The target is a bacterial cysteine-rich CPCC domain-containing protein, with the sequence: MIERTCDLCAAARLTTWYHEDTVCWVADCEICDVPMVVWRRHGTAPPASELAHMTATLERVARERFGEFWVDGHRRNIPDHWHAHGRPQGAAALSWWTRRLRR

The starting design is a 78-residue helical minibinder: HRRLRRVLRRYRRIIRALYRRAGRGNREARQLYRLAEQYFDELEREINRANTRRAYRRLLSELDSSFVEFVHFFRQLQ

Backbone model:
């Protein structure tokens, strides 16, 4: 299902994209600059096989990007379209925030 | 305006409490807390300047994402 007013359904190429297939795409989040995996379909409950694929794909990208990472599946801003973020943790988080400090 | 500032103040209080539990003697905790304070100071300035619904949505998203990252970091130290 595609929703016209959903920014994630639009899949605009505004940041670095790491992966895309018929299930999902992985790109940097415009807001927080960490990788996110986005389900191609609009909805909150991907089939289990697609969920596993998307999670594994995000983990591969986040591991390459940060080394130490965690998967944040909490949807705050677009709760009706499944997506998840790979975020740095541990020493990687400290390095990340040192570089990212906004001005 | 007032709502975003209220959320920001709540998040800062929570982060400070988590930092205090991690211990001020922990070097990594001190370093991240200093960065978090700098980031929240800048975010507060942006909140005060914001005047569109789009800007508010973006700032709330930034506030939420940074908060979960800081909370995750400090909880790992405990």
């Amino acid at each position: 299902m595609i929703e016209r007013t959903c920014d994630l359904c639009a899949a605009a190429r505004l940041t670095t994209w790491y992966h895309e297939d018929t299930v999902c795409w992985v790109a940097d989040c415009e807001i927080c600059d960490v990788p996110m995996v986005v389900w191609r379909r609009h909805g909150t409950a991907p089939p289990a096989s697609e969920l596993a694929h998307m999670t594994a794909t995000l983990e591969r990208v986040a591991r390459e990007r940060f080394g130490e990472f965690w998967v944040d599946g909490h949807r705050r801003n677009i709760p009706d379209h499944w997506h998840a973020h790979g975020r740095p943790q541990g020493a990687a988080a400290l390095s990340w925030w040192t570089r990212r400090l906004r001005r | 305006h007032r709502r975003l500032r209220r959320v920001l103040r709540r998040y800062r209080r929570i982060i400070r409490a988590l930092y205090r539990r991690a211990g001020r003697g922990n070097r990594e905790a001190r370093q991240l807390y200093r960065l978090a304070e700098q980031y929240f100071d800048e975010l507060e300035r942006e909140i005060n300047r914001a005047n569109t619904r789009r800007a508010y949505r973006r700032l709330l998203s930034e506030l939420d994402s940074s908060f979960v990252e800081f909370v995750h970091f400090f909880r790992q130290l405990q």

The site combines a target helix bearing Leu94, Trp97, Thr98, Arg100 and Leu101 with strand residues such as Trp70 and Arg87 and loop residues such as Ile31, Cys32, Arg76 and Gln89. The binder's second helix lies against the target helix, while its third reaches across the loops, the strands and Trp97.

All structures and binding effects described here are computed, and none is measured. Each design is built from and compared with the reference, the best design up to that point.

## Design 1: Leu35→Ala, Glu62→Phe

Binder Leu35, in the second helix, rests on target Trp97 and Thr98, and Glu62, in the third, meets target Ile31. The two substitutions are predicted to make the binder far inferior to the reference. No reliable bound arrangement emerges. Loss of leucine's nonpolar bulk is a plausible cause, but its effect cannot be separated from that of the new ring.

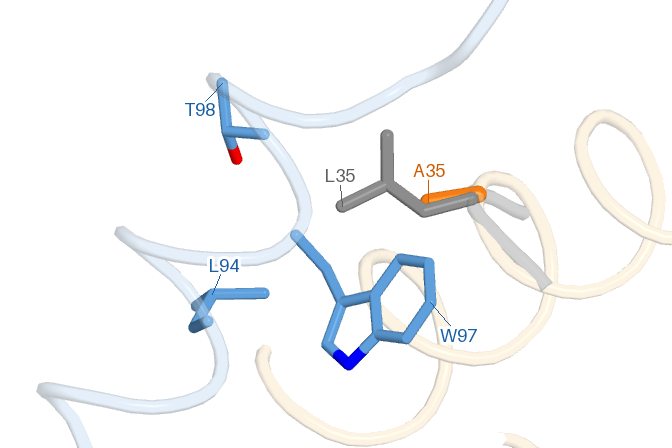
Leu35→Ala, overlaid on the earlier pose, with the old side chain in gray, the new in orange, and target Leu94, Trp97 and Thr98 in blue. In every panel, a dashed line is a polar contact in that particular model; the text counts only contacts that most of the models share.

## Design 2: Glu69→Asp, His72→Met

In the binder's third helix, Glu69 forms a salt bridge with target Arg87 and a hydrogen bond with Trp97. Binder His72 touches target Trp70 and hydrogen-bonds to Gln89. Against the reference, the variant is predicted to bind much more weakly. Its placement is uncertain. Aspartate keeps the charge but is one carbon shorter, so it may not reach both partners, and methionine cannot replace histidine's hydrogen bond.

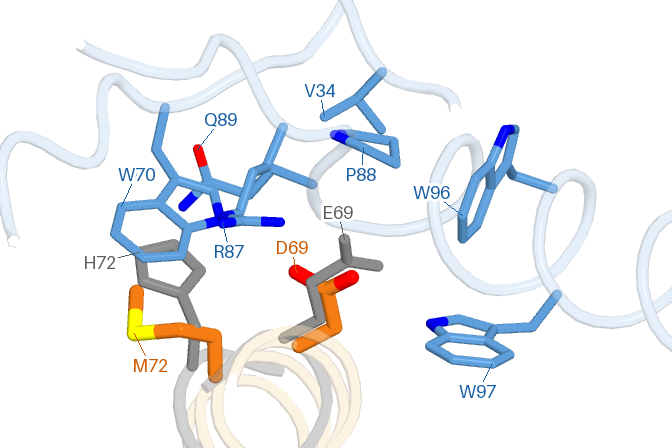
Glu69→Asp and His72→Met beside target Trp70, Arg87, Gln89 and Trp97.

## Design 3: Leu35→Ala, His72→Met

This pairing alters the binder's contacts with target Trp97 and Thr98 at position 35, and with Trp70 and Gln89 at position 72. Once both substitutions are made, the binder is expected to grip far more loosely than the reference. The model yields no convincing complex, perhaps because two separate patches are disturbed at once.

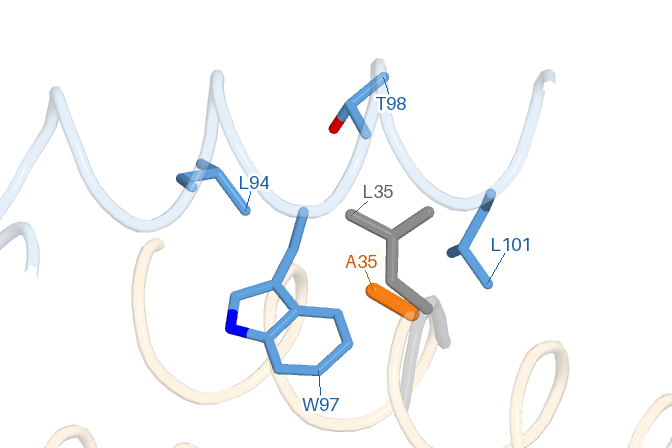
Leu35→Ala beside target Leu94, Trp97, Thr98 and Leu101.

## Design 4: Tyr39→His, Phe70→Tyr

Binder Tyr39 and Phe70 both lean on target Trp97, and Tyr39 also meets Leu101. For this binder, the pair of substitutions is computed to be roughly neutral, and the reference stands. Both new rings keep these partners, suggesting some tolerance among aromatic side chains, although contacts from binder Glu62 to target Ile31 and from Phe73 to Gly90 lapse.

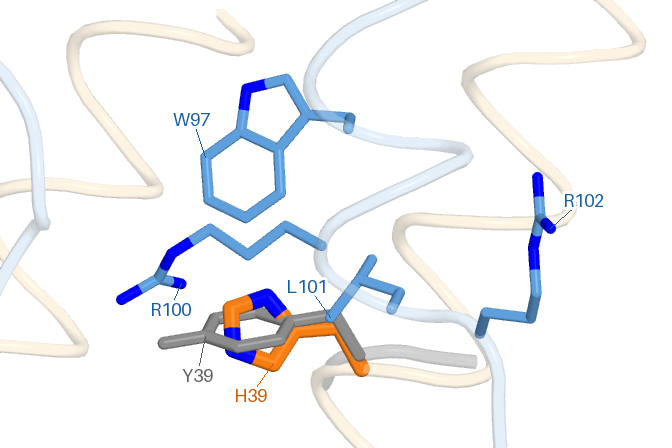
Tyr39→His beside target Trp97, Arg100 and Leu101.

## Design 5: Glu69→Arg, Phe70→Ala

Binder Glu69 pairs with target Arg87 and, like its neighbor Phe70, contacts target Trp97. The prediction flags these substitutions as probably giving much looser binding than the reference. No dependable pose is found. Charge reversal likely repels Arg87, while alanine withdraws a ring from Trp97, and either could contribute.

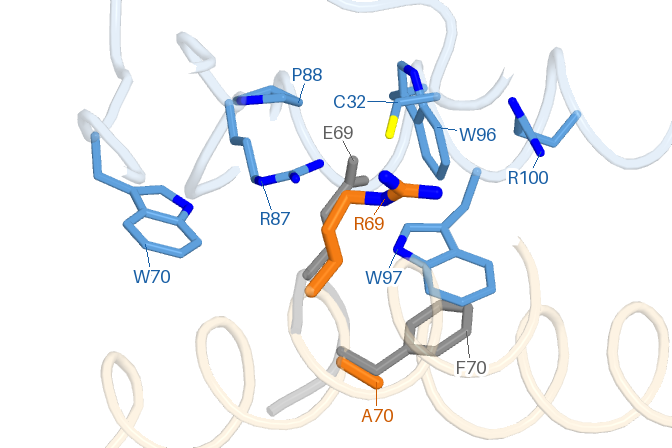
Glu69→Arg and Phe70→Ala beside target Arg87, Trp96 and Trp97.

## Design 6: Glu62→Asp

Binder Glu62 lies against target Ile31. In predicted binding, shortening it leaves the design on par with the reference, which is retained. Asp62 keeps Ile31 and forms a salt bridge with target Arg100. Elsewhere, binder Phe73 replaces Gln31 against target Leu94, and binder Leu32 leaves Trp97, so gains and losses may cancel.

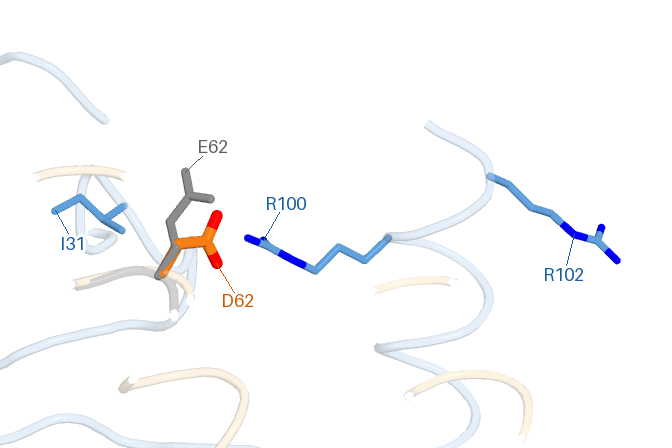
Glu62→Asp beside target Ile31, Arg100 and Arg102.

## Design 7: Val68→Ala

Binder Val68, in the third helix, sits against target Trp70 and Arg76. The alanine variant is predicted to bind more tightly and becomes the reference. Ala68 only grazes target Trp70, Asp72 and Arg76. Binder Phe73 gains target Leu94, while binder Gln31 and Arg58 lose Leu94 and Ile31, respectively. A smaller side chain that favors helix formation may let the third helix settle more comfortably.

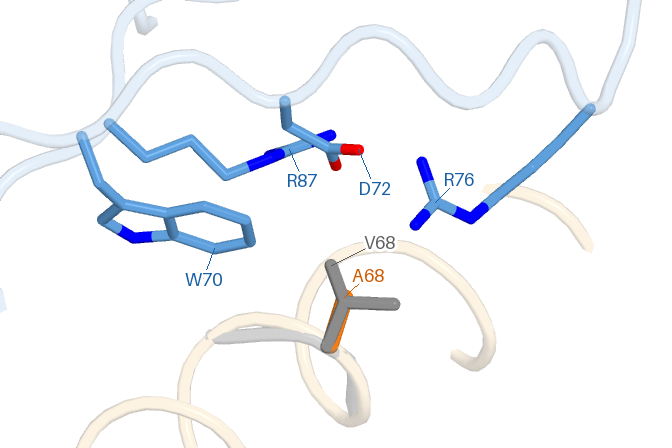
Val68→Ala beside target Trp70, Asp72 and Arg76.

## Design 8: Glu62→Asp

Binder Glu62, still touching target Ile31, is now shortened with Ala68 in place. The binder is expected to grip about as tightly as the reference, and the substitution is not kept. Asp62 preserves the Ile31 contact, so either acid seems adequate. A new salt bridge between binder Arg58 and target Glu30 brings no evident benefit.

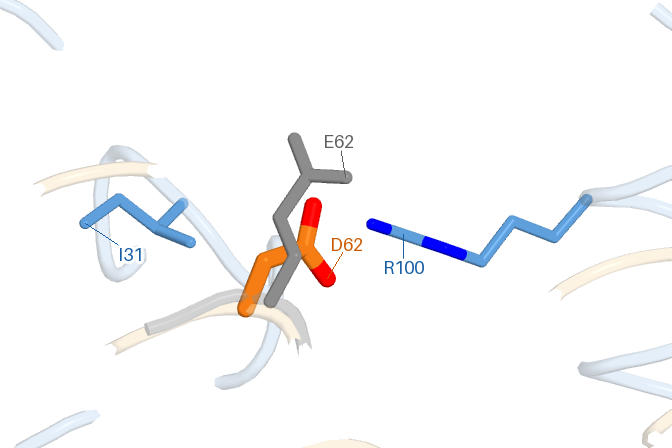
Glu62→Asp beside target Ile31 and Arg100.

## Design 9: Ala68→Gln

Binder Ala68 makes only glancing contact with target Trp70, Asp72 and Arg76. Glutamine here is predicted to hinder binding relative to the reference. It touches the same residues just as lightly, although binder Asp64 gains a salt bridge with Arg76. The contacts do not explain the decline, but alanine's advantage over both valine and glutamine suggests a preference for a small residue.

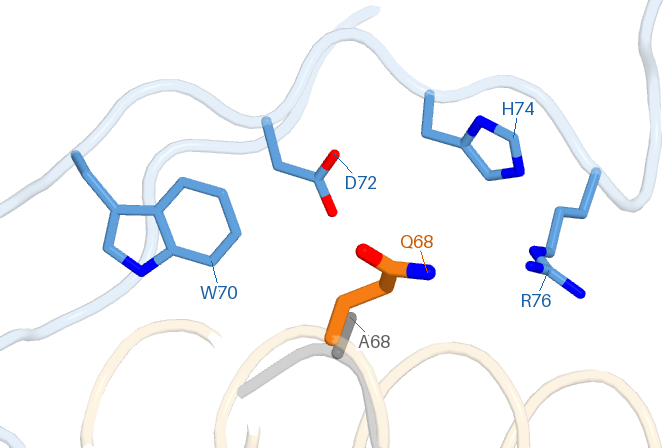
Ala68→Gln beside target Trp70, Asp72, His74 and Arg76.

## Design 10: Leu35→Gly, Gln38→Leu

In the reference, binder Leu35 contacts target Trp97, Thr98 and Leu101, and binder Gln38 brushes Leu101. Modelled binding is far looser with these substitutions. Gly35 scarcely reaches Leu101, and Leu38 finds no lasting partner. Glycine probably leaves a gap in the nonpolar interface and may destabilize the helix, though Leu38 could share responsibility.

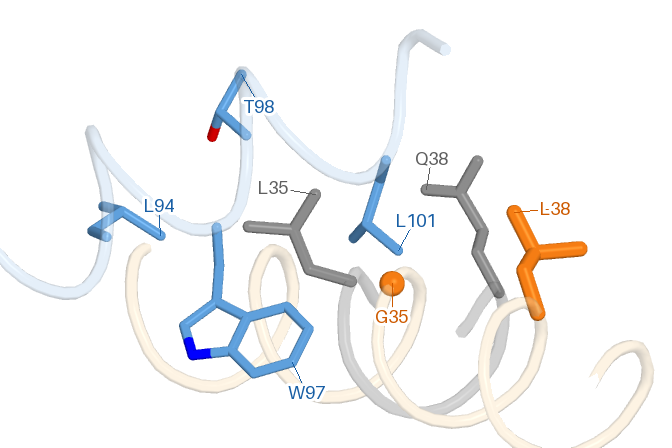
Leu35→Gly and Gln38→Leu beside target Trp97, Thr98 and Leu101.

## Design 11: Ser65→Met, Glu69→Tyr

Binder Ser65 sits against target Cys32, one turn from Glu69 and its bonds to target Arg87 and Trp97. The substitutions are predicted to make the binder greatly inferior to the reference. It cannot be placed with confidence. Tyrosine forfeits the salt bridge, and two larger side chains may crowd the center of the interface.

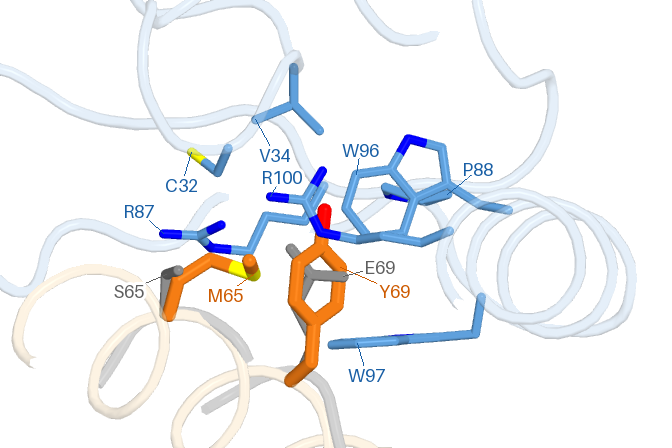
Ser65→Met and Glu69→Tyr beside target Cys32, Arg87 and Trp97.

## Design 12: Tyr39→Phe, Ser66→Ala

Binder Tyr39 contacts target Trp97 and Leu101, and binder Ser66 also adjoins Trp97. The variant is computed to bind more tightly than the reference, and both substitutions are carried forward. The new residues keep the same partners, and binder Glu62 gains a salt bridge with target Arg100. Each substitution removes a hydroxyl, which may make this nonpolar patch easier to bury, but neither is tested alone.

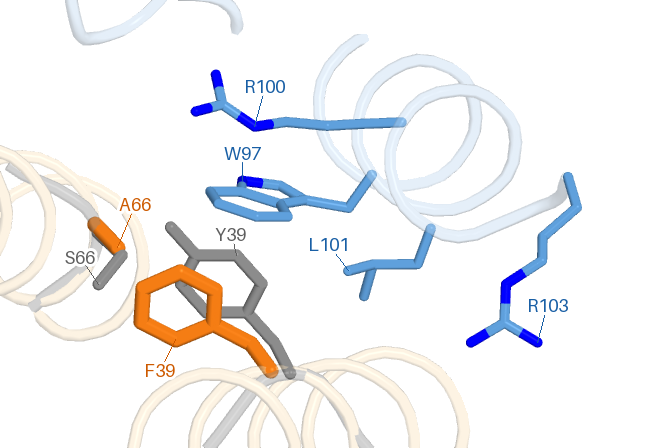
Tyr39→Phe and Ser66→Ala beside target Trp97, Arg100 and Leu101.

## Design 13: Arg58→Met, His72→Val

In this reference, binder Arg58 touches target Ile31, and binder His72 engages Trp70 and Gln89. With both replaced, the expected grip is about the same, so the reference stays. Met58 skims target Glu30 and Ile31, while Val72 keeps Trp70 but loses the hydrogen bond to Gln89. Several other contacts shift, and gains such as a hydrogen bond from binder Ser65 to target Arg87 may offset the losses.

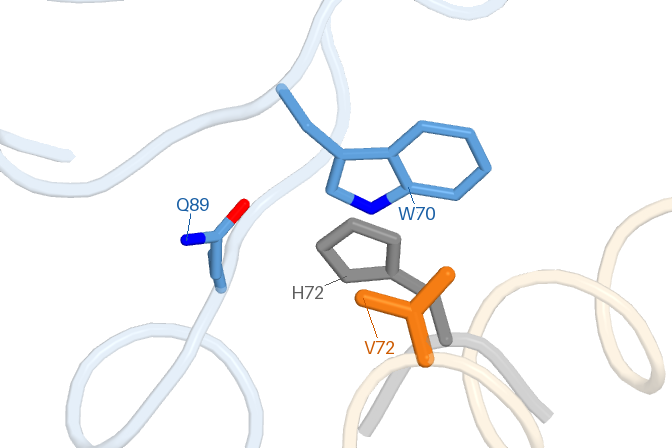
His72→Val beside target Trp70 and Gln89.

## Design 14: Leu35→Ala, Leu43→Tyr

Binder Leu35 nestles among target Trp97, Thr98 and Leu101, whereas Leu43, further along the second helix, has no persistent target contact. Together the substitutions are predicted to hinder binding relative to the reference. Ala35 only grazes Trp97 and Leu101, and Tyr43 remains unengaged. Some contacts appear elsewhere, but binder Glu62 loses its bridge to Arg100. Reduced packing at position 35 is the likelier cause, consistent with every earlier truncation there.

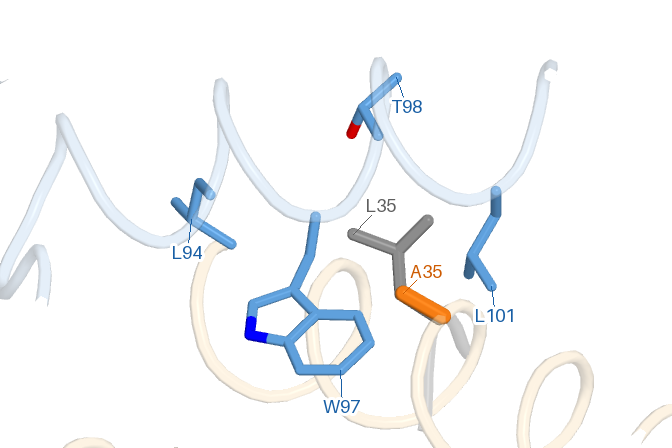
Leu35→Ala beside target Trp97, Thr98 and Leu101.

## Design 15: Glu42→Ala, Asp64→Glu

Binder Glu42 and Asp64 lightly touch target Leu101 and Arg76, respectively. Predicted binding of the variant is essentially indistinguishable from the reference, which remains in place. Ala42 has no stable contact and Glu64 still only brushes Arg76, suggesting that both positions are peripheral.

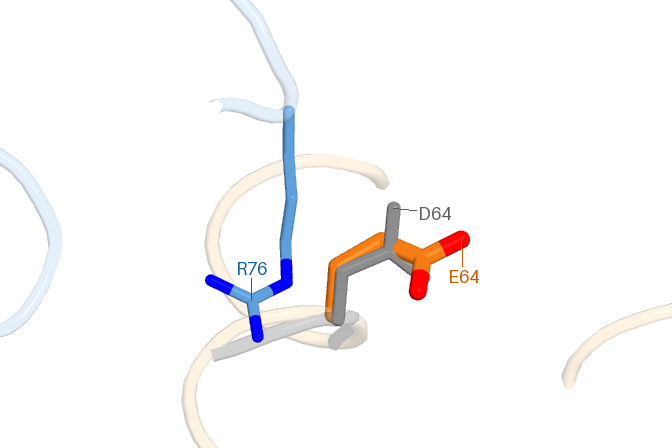
Asp64→Glu beside target Arg76.

## Design 16: Leu32→Met, Tyr56→Arg

Binder Leu32, in the second helix, contacts target Leu94, while Tyr56, in the third, has no consistent partner on the target. The substitutions are predicted to make the binder superior to the reference, and both are kept. Met32 spans target Ala93, Leu94 and Trp97, while Arg56 stays unengaged. Methionine's longer, flexible chain plausibly covers more of the target helix, although an indirect effect of Arg56 cannot be excluded.

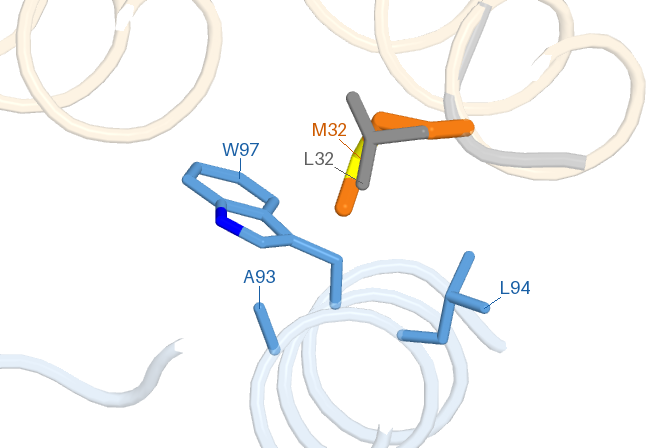
Leu32→Met beside target Ala93, Leu94 and Trp97.

## The resulting binder

Design 16 is the best overall, with a confidently modelled interface and predicted binding far better than at the start. It carries Leu32→Met, Tyr39→Phe, Tyr56→Arg, Ser66→Ala and Val68→Ala.

Its sequence is: HRRLRRVLRRYRRIIRALYRRAGRGNREARQMYRLAEQFFDELEREINRANTRRARRRLLSELDSAFAEFVHFFRQLQ

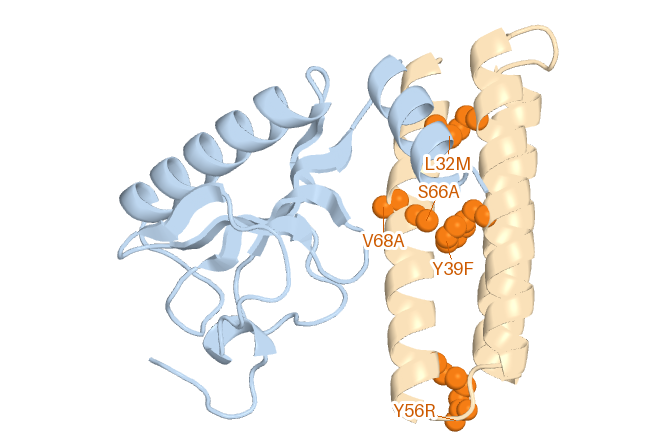
The final complex, with the target in pale blue, the binder in pale orange and side chains that differ from the start as orange spheres.

## What the target favors

The predictions favor a nonpolar surround for target Trp97 and its helix, supplied by binder Met32, Leu35, Phe39, Ala66 and Phe70. Beside it, they favor glutamate at binder position 69, bridging target Arg87 and Trp97, and a small alanine at 68, facing target Trp70 and Arg76. Binder position 62 accepts either acid, and positions 42, 58, 64 and 72 show some latitude.

The predictions argue against shrinking Leu35, replacing Glu69 or enlarging Ala68, although the first two cautions rest on paired substitutions. Phe62, Met65, Ala70, Met72 and Leu38 appear only alongside changes at 35 or 69, so their own effects remain unresolved.